# Fitting a nanobody to a Sphingobium Rap1a protein

The surface this nanobody covers is a patch of helices and loops on a Rap1a immunity protein domain-containing protein from Sphingobium, mixing small hydrophobic side chains with polar and charged ones. Every structure and binding outcome here is computed rather than measured.

Target: MFETGATLLAKCRNKAPEYALACTAYVVGVVDGIRKDVFIGRARPVCWPDSMSAVEARRLTVAYLERWPDQRSAPASVLVSVALNERWPCQK

Starting nanobody: QVQLQESGGGLVQAGGSLRLSCVASGRTDGLYYRVWFRQAPGKERKFVAAIIGESIEYAESVKGRFTISRDNAKNTVHLQMNSLKPEDTAVYYCHSVDQDVGQNYWGKGTQVTVSS

Predicted complex (target, then binder):
Amino acid sequence: MFETGATLLAKCRNKAPEYALACTAYVVGVVDGIRKDVFIGRARPVCWPDSMSAVEARRLTVAYLERWPDQRSAPASVLVSVALNERWPCQK
Amino acid sequence: QVQLQESGGGLVQAGGSLRLSCVASGRTDGLYYRVWFRQAPGKERKFVAAIIGESIEYAESVKGRFTISRDNAKNTVHLQMNSLKPEDTAVYYCHSVDQDVGQNYWGKGTQVTVSS
């Protein structure tokens, strides 16, 4: 893995433009990777709207990482997925 | 609605092995993630290993010594811990998220103590 929740959050919190870009690019890359895995049948379907923006995905990811410091040592890709699934669960 | 129960902890000498189990019960059809964390006294809870569908990840400190596996028929995830060291001493927690309702679940933890 390239990022933990902690290293991703540090990038997302940094005010410099290159870190804002890195934060957003990482999140979008994970989203696209998961959608590819769903498309090829390697993962369960997600219920994230097709219209979800990069800004929204980033915001939800950061909010999740802020709320759950005990999870931050986990792979950032897992935590992005968990954050978005919390916002758009497939049932109820 | 989902309950996670860890087992298999105990006291073992350095160099020994333990096999932890995390059994899920209740409404489990939304559980796709299973993650092991551990917490040493006075320290933050730290990632150990995860299994997500076909993908497996390990913390660097346990690579080559620990193996995570899943038995879908029994809703159980195992953590085989070999070549144990005193620094592996911790309470080991099983964690999952129900993708269908977006809820986090934690087990109560199982103590692993590695004596030198």
């Amino acid at each position: 893995m390239f990022e933990t929740g902690a290293t991703l959050l540090a990038k997302c919190r940094n005010k410099a433009p290159e870190y804002a870009l890195a934060c957003t690019a990482y999140v979008v890359g994970v989203v696209d990777g998961i959608r590819k895995d769903v498309f090829i049948g390697r993962a369960r379907p997600v219920c994230w709207p097709d219209s979800m923006s990069a800004v929204e995905a980033r915001r939800l990811t950061v909010a999740y990482l802020e709320r759950w410091p005990d999870q931050r040592s986990a792979p950032a890709s897992v935590l992005v997925s968990v954050a978005l699934n919390e916002r758009w669960p497939c049932q109820k | 609605q989902v309950q996670l129960q860890e087992s298999g902890g105990g006291l073992v000498q350095a160099g020994g092995s333990l096999r932890l189990s995390c059994v899920a019960s209740g409404r489990t059809d939304g559980l796709y993630y299973r993650v092991w964390f551990r917490q040493a006294p006075g320290k933050e809870r730290k990632f150990v290993a995860a299994i997500i569908g076909e993908s497996i990840e390990y913390a660097e400190s346990v690579k080559g010594r620990f193996t995570i596996s899943r038995d879908n028929a029994k809703n159980t995830v195992h953590l085989q811990m070999n070549s144990l060291k005193p620094e592996d001493t911790a309470v080991y927690y099983c964690h999952s998220v129900d993708q269908d309702v977006g809820q986090n679940y934690w087990g109560k933890g199982t103590q692993v103590t590695v004596s030198s």

Residues are numbered sequentially along each chain, not by an antibody scheme. Each trial is compared with the parent sequence, the best design so far. Substituted residues belong to the binder, and the partners they touch belong to the target.

## 1. Asp100Ser + Asn104Val

In CDR3, Asp100 forms a salt bridge with Arg44 and backbone hydrogen bonds with Cys90 and Gln91, while Asn104 hydrogen-bonds to Tyr64 and Gln71. What are these substitutions likely to do to binding?

Likely diminish it greatly, and no reliable pose emerges. Serine lacks the charge and valine the hydrogen-bonding group, so either could be responsible.

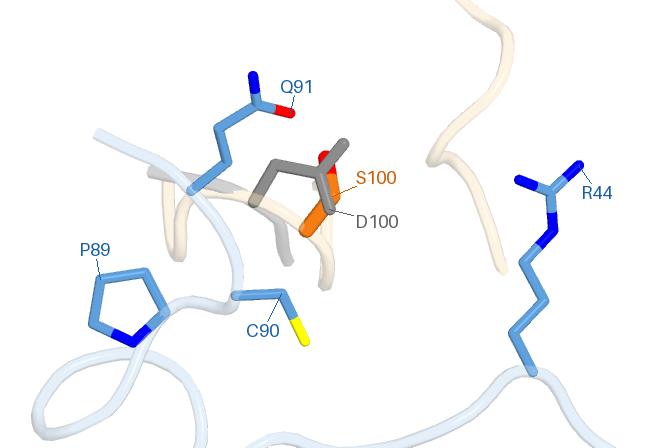
Asp100Ser near Arg44, Cys90 and Gln91, with the old side chain gray, the new one orange and target residues blue. Dashes in these pictures mark polar contacts in a single prediction; some don't hold up in repeat predictions, and the text doesn't count them.

## 2. His95Arg

His95, in CDR3, grazes Gln71. What would you expect from arginine here?

Expect much weaker binding, with no dependable placement. The long, charged side chain may not fit.

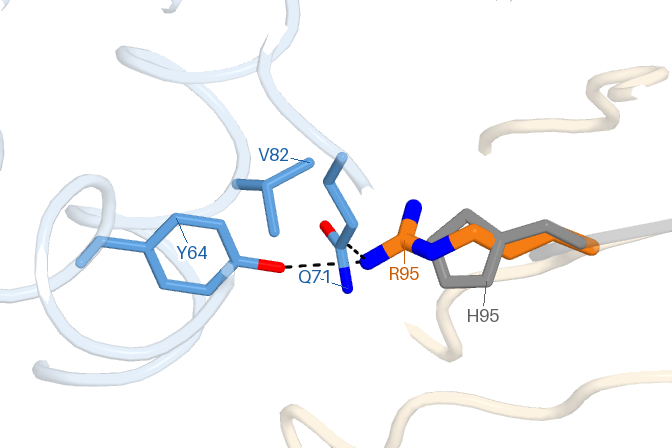
His95Arg beside target Tyr64, Gln71 and Val82.

## 3. Tyr32His + Glu54Asp

Tyr32, in CDR1, hydrogen-bonds to the Arg42 backbone and rests on Ala43 and Arg44. Glu54, in CDR2, brushes Arg42. Would this pair hold the target more firmly?

No, about as firmly, by prediction. His32 keeps only the Arg44 packing, Asp54 still brushes Arg42, and binder Tyr33 loses its hydrogen bond to Ser81. Those lost contacts seem dispensable.

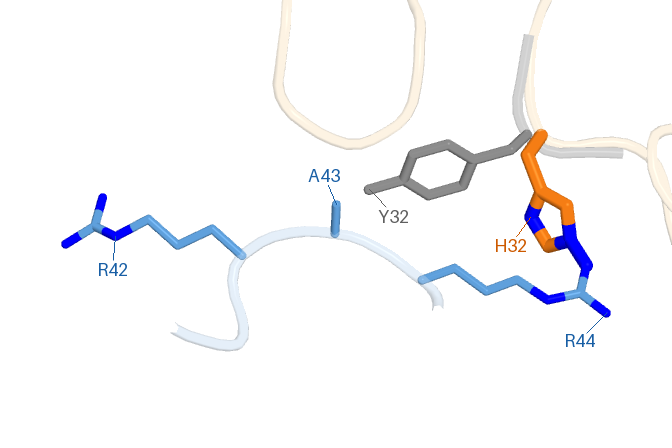
Tyr32His beside target Arg42, Ala43 and Arg44.

## 4. Gly102Leu

Gly102, in CDR3, lightly touches Asn85, Glu86 and Pro89. What is leucine likely to do to binding?

Likely reduce it sharply, leaving the pose uncertain. A side chain may crowd the target, or the loop may need glycine's backbone freedom.

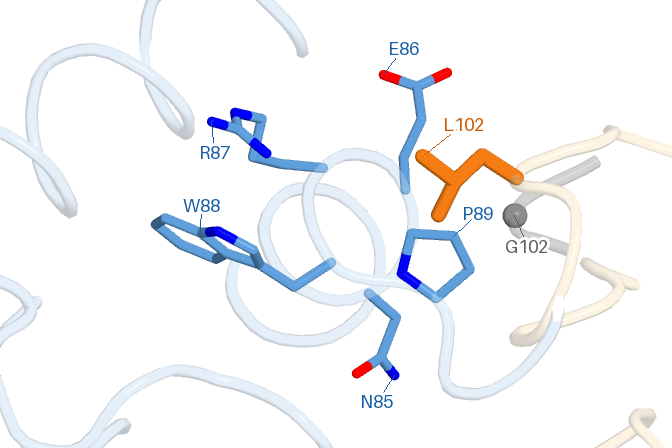
Gly102Leu laid onto the parent's pose, near target Asn85, Glu86 and Pro89.

## 5. Gln99Phe + Asp100Glu

Gln99, in CDR3, lies against Asn85, next to Asp100 and its Arg44 salt bridge. What would you expect from changing both?

Expect weaker binding. Phe99 packs against Val82 and Asn85, but Glu100 merely skims Pro89 and Gln91, without the salt bridge or backbone bonds. Aspartate's shorter reach may matter, though neither substitution is tested alone.

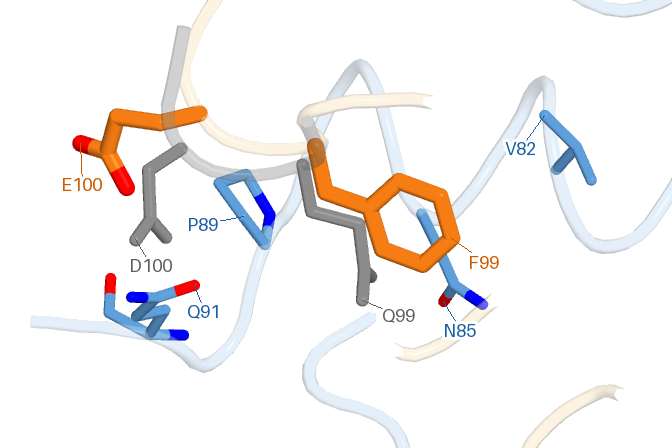
Gln99Phe + Asp100Glu near target Val82, Asn85, Pro89 and Gln91, with the old binder laid onto the new pose.

## 6. Arg27Asn

Arg27, in CDR1, hydrogen-bonds to Gln91. Would asparagine give a firmer hold?

No, the predicted hold is about the same. Asn27 makes no lasting contact, suggesting that the bond contributes little.

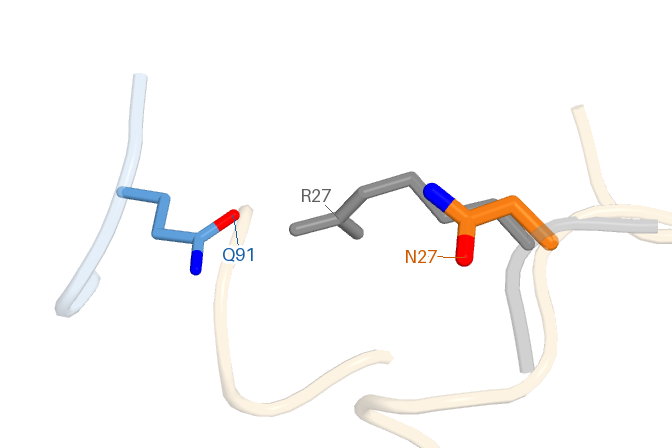
Arg27Asn with target Gln91.

## 7. Asp29Asn

Asp29, in CDR1, makes a backbone hydrogen bond with Arg44. What is its neutral counterpart likely to do to binding?

Likely very little. Asn29 has no persistent partner, so neither charge nor bond appears essential.

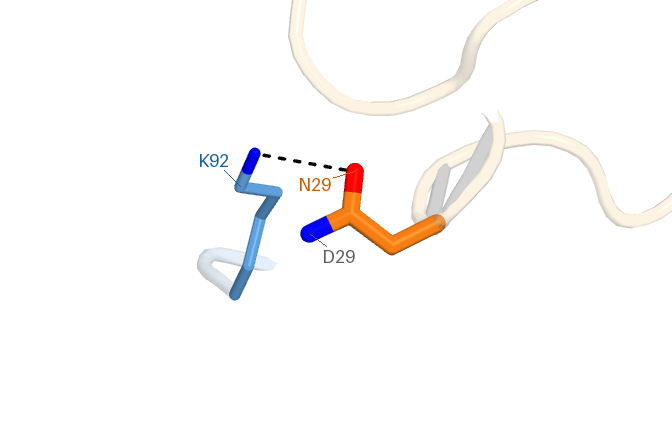
Asp29Asn near target Lys92, with the old binder laid onto the new pose.

## 8. Gly102Tyr

Gly102 sits at the edge of Asn85, Glu86 and Pro89. What would you expect from an aromatic ring here?

Expect weaker binding and an unsettled pose. Tyrosine may face the same limits of space or loop shape as leucine.

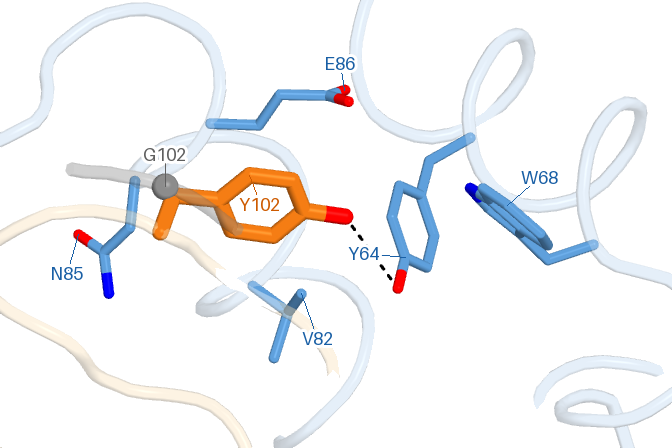
Gly102Tyr near target Tyr64, Trp68, Val82, Asn85 and Glu86.

## 9. Glu54Gln + Gly102His

Glu54 just reaches Arg42, and Gly102 just reaches the stretch around Glu86. Would glutamine and histidine grip more firmly?

No, far less firmly in the prediction, with no trustworthy pose. Earlier results point to the lost glycine, although Gln54 may contribute.

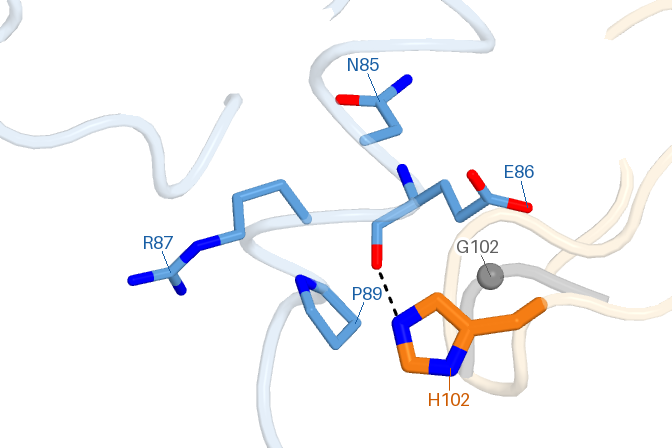
Gly102His near target Asn85, Glu86, Arg87 and Pro89.

## 10. Gly30Ser + Gly102Asn

Gly30, in CDR1, grazes Arg44, while Gly102 grazes Asn85, Glu86 and Pro89. What are small polar replacements likely to do to binding?

Likely weaken it greatly, and the placement is unresolved. Even asparagine may be too much at 102, but the effect of Ser30 cannot be separated.

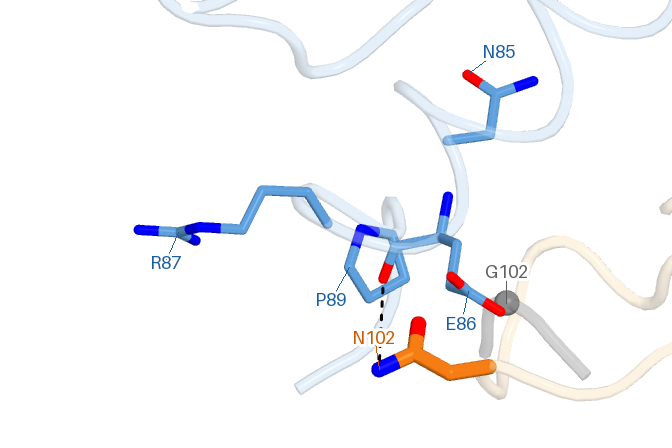
Gly102Asn near target Asn85, Glu86, Arg87 and Pro89.

## 11. Glu54Gly + Gln99Tyr

Glu54 brushes Arg42, and Gln99 rests on Asn85. What would you expect from this pair?

Expect weaker binding. Without a convincing pose, contacts cannot explain why. Both aromatics tried at 99 fare poorly, but each comes with another substitution.

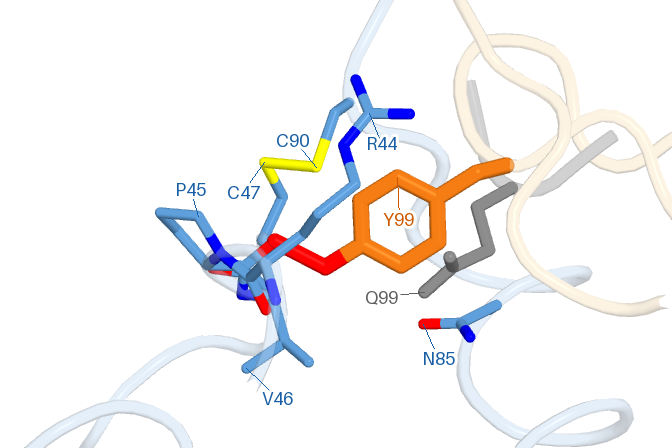
Gln99Tyr near target Arg44, Pro45, Asn85 and Cys90.

## 12. Gly102Lys

Gly102 lightly touches the acidic Glu86. Would a positive side chain hold more firmly?

No, less firmly by prediction, again without a clear pose. Hydrophobic, aromatic, polar and basic replacements all fall short, suggesting a need for glycine itself.

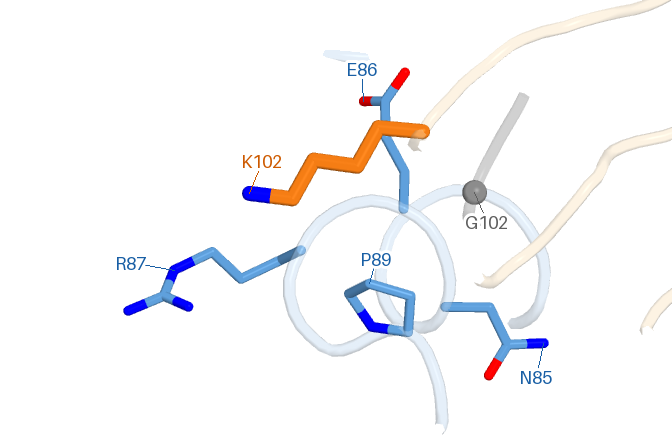
Gly102Lys near target Asn85, Glu86, Arg87 and Pro89.

## 13. Arg27Lys

Arg27 hydrogen-bonds to Gln91. What is lysine, with the same charge, likely to do to binding?

Likely nothing much. Like asparagine, it finds no regular partner, so this position seems tolerant.

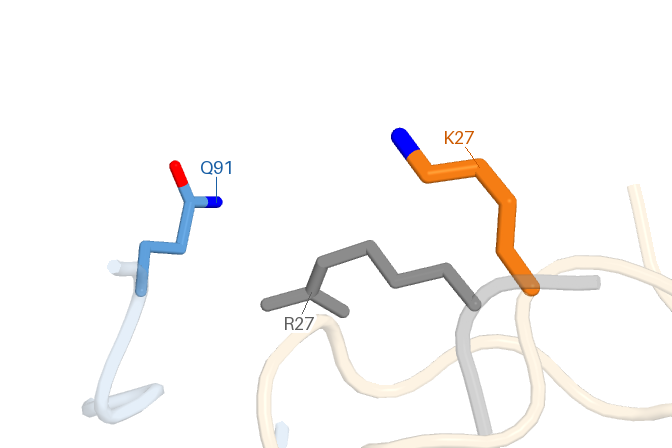
Arg27Lys with target Gln91.

## 14. Tyr32Glu + Gln99Arg

Tyr32 contacts Arg42, Ala43 and Arg44, while Gln99 leans on Asn85. What would you expect from two new charges?

Expect stronger binding, and this becomes the parent sequence. Arg99 keeps the Asn85 packing, hydrogen-bonds to the Pro45 backbone and takes over the Cys90 backbone bond from binder Asp100. It lies near the like-charged Arg44, which Glu32 grazes and may help offset. Binder His95 now bonds to Gln71, while binder Asp29 loses its Arg44 bond. The pair shares the credit.

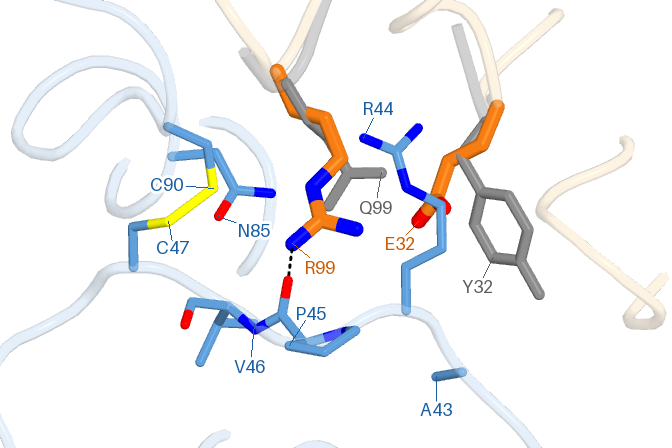
Tyr32Glu + Gln99Arg near target Arg44, Pro45, Asn85 and Cys90.

## 15. Val97Phe

Val97, in CDR3, packs against Val82. Would phenylalanine hold more firmly?

Yes, far more firmly in the prediction, and it joins the parent sequence. The ring spans Val82, Asn85 and Glu86, probably covering helix surface that valine cannot reach. Binder Arg27 and Asp100 gain contacts with Lys92, though binder Tyr33 loses its hydrogen bonds to Ser81 and Asn85, and Asp100 its Gln91 packing.

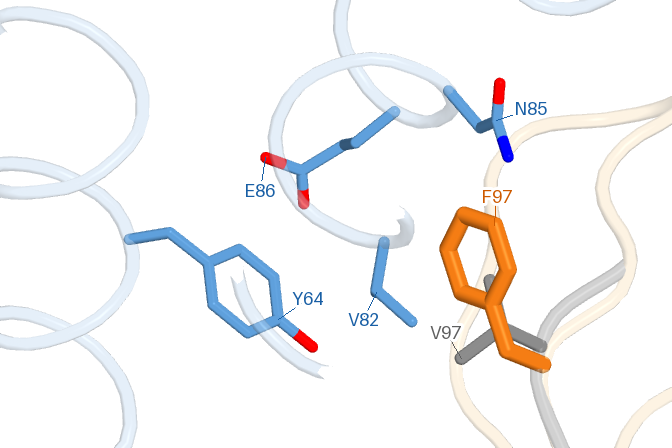
Val97Phe near target Tyr64, Val82, Asn85 and Glu86.

## 16. Tyr33Ile + Val101Thr

Tyr33, in CDR1, lies on Val78 and Val82, and Val101, in CDR3, brushes Pro89. What are these substitutions likely to do to binding?

Likely diminish it. Ile33 scarcely reaches the valines, Thr101 skims Pro89 and Gln91, and the Lys92 contacts disappear. Lost ring packing is a plausible cause, though not isolated.

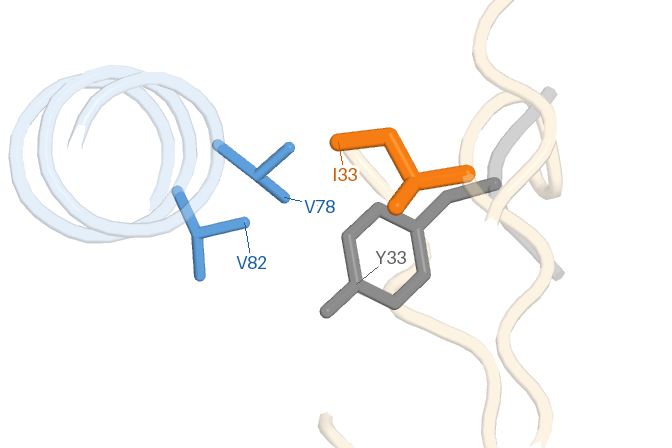
Tyr33Ile beside target Val78 and Val82.

## 17. Ser55Asp + Asn104Gln

Ser55, in CDR2, has no stable contact, while Asn104 hydrogen-bonds to Tyr64 and Gln71. What would you expect from this pair?

Expect stronger binding, and both enter the parent sequence. Asp55 forms a salt bridge with Arg42, despite the nearby target Asp37. The longer Gln104 keeps both bonds and adds packing on Trp68, while binder Tyr33 regains its hydrogen bonds. Either substitution could supply the gain.

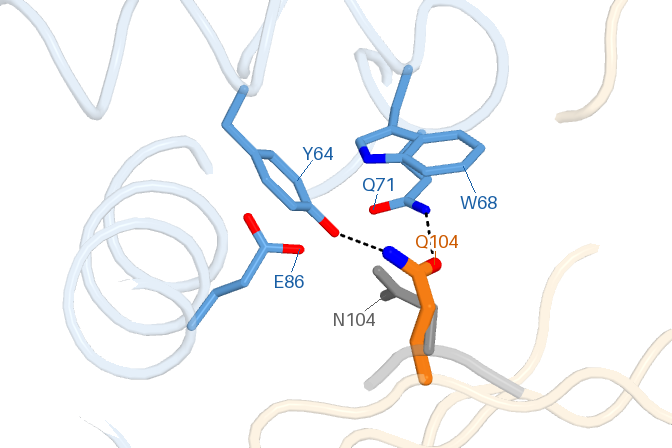
Asn104Gln near target Tyr64, Trp68, Gln71 and Glu86.

## 18. Asp55Thr + Phe97Tyr

Asp55 pairs with Arg42, and Phe97 covers Val82, Asn85 and Glu86. Would two hydroxyl-bearing residues hold more firmly?

No, less firmly, by prediction. Tyr97 keeps the packing and adds a hydrogen bond to the Glu86 backbone, but Thr55 loses hold of Arg42 and the Lys92 contacts vanish. The missing salt bridge may outweigh the new bond, or the ring's hydroxyl may itself be unfavorable.

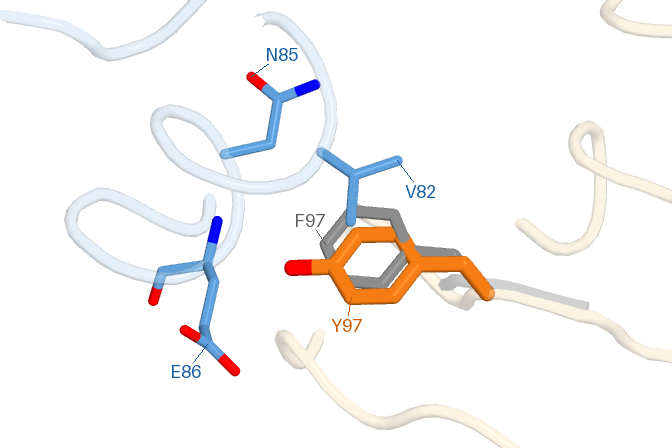
Phe97Tyr beside target Val82, Asn85 and Glu86.

## What this target wants

The best design comes from trial 17 and carries Tyr32Glu + Ser55Asp + Val97Phe + Gln99Arg + Asn104Gln. It has a confidently modelled interface and is predicted to bind far better than the start.

Final nanobody: QVQLQESGGGLVQAGGSLRLSCVASGRTDGLEYRVWFRQAPGKERKFVAAIIGEDIEYAESVKGRFTISRDNAKNTVHLQMNSLKPEDTAVYYCHSFDRDVGQQYWGKGTQVTVSS

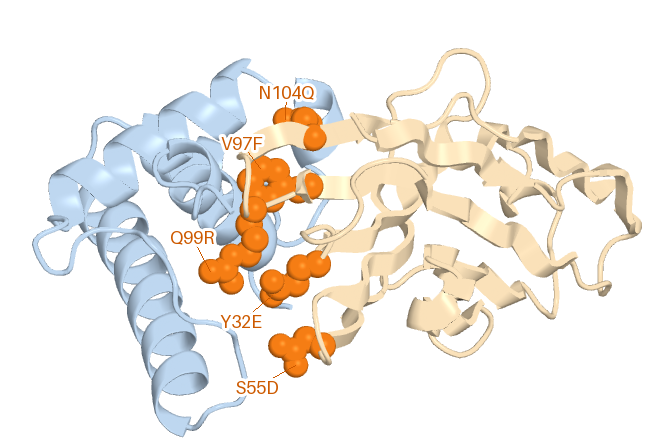
The final complex, with the target pale blue, the binder pale orange and side chains that differ from the start as orange spheres.

The predictions favor aromatic rings on the target helix around Val82: binder Phe97, the clearest single gain, and Tyr33. They favor acids facing the target's arginines, with binder Glu32 and Asp100 bridging to Arg44, and Asp55 to Arg42. Binder Arg99 supplies bonds to the backbone of Pro45 and Cys90, and Gln104 offers an amide to Tyr64 and Gln71. The framework's Phe37, Arg45, Phe47 and Trp106 cover the target from Asp70 to Pro75, but are never varied.

Binder positions 27 and 29 appear forgiving. The predictions argue against replacing Gly102 or putting arginine at 95. Less certainly, since these come in pairs, they discourage changing Asp100, shrinking Tyr33 or placing an aromatic at 99.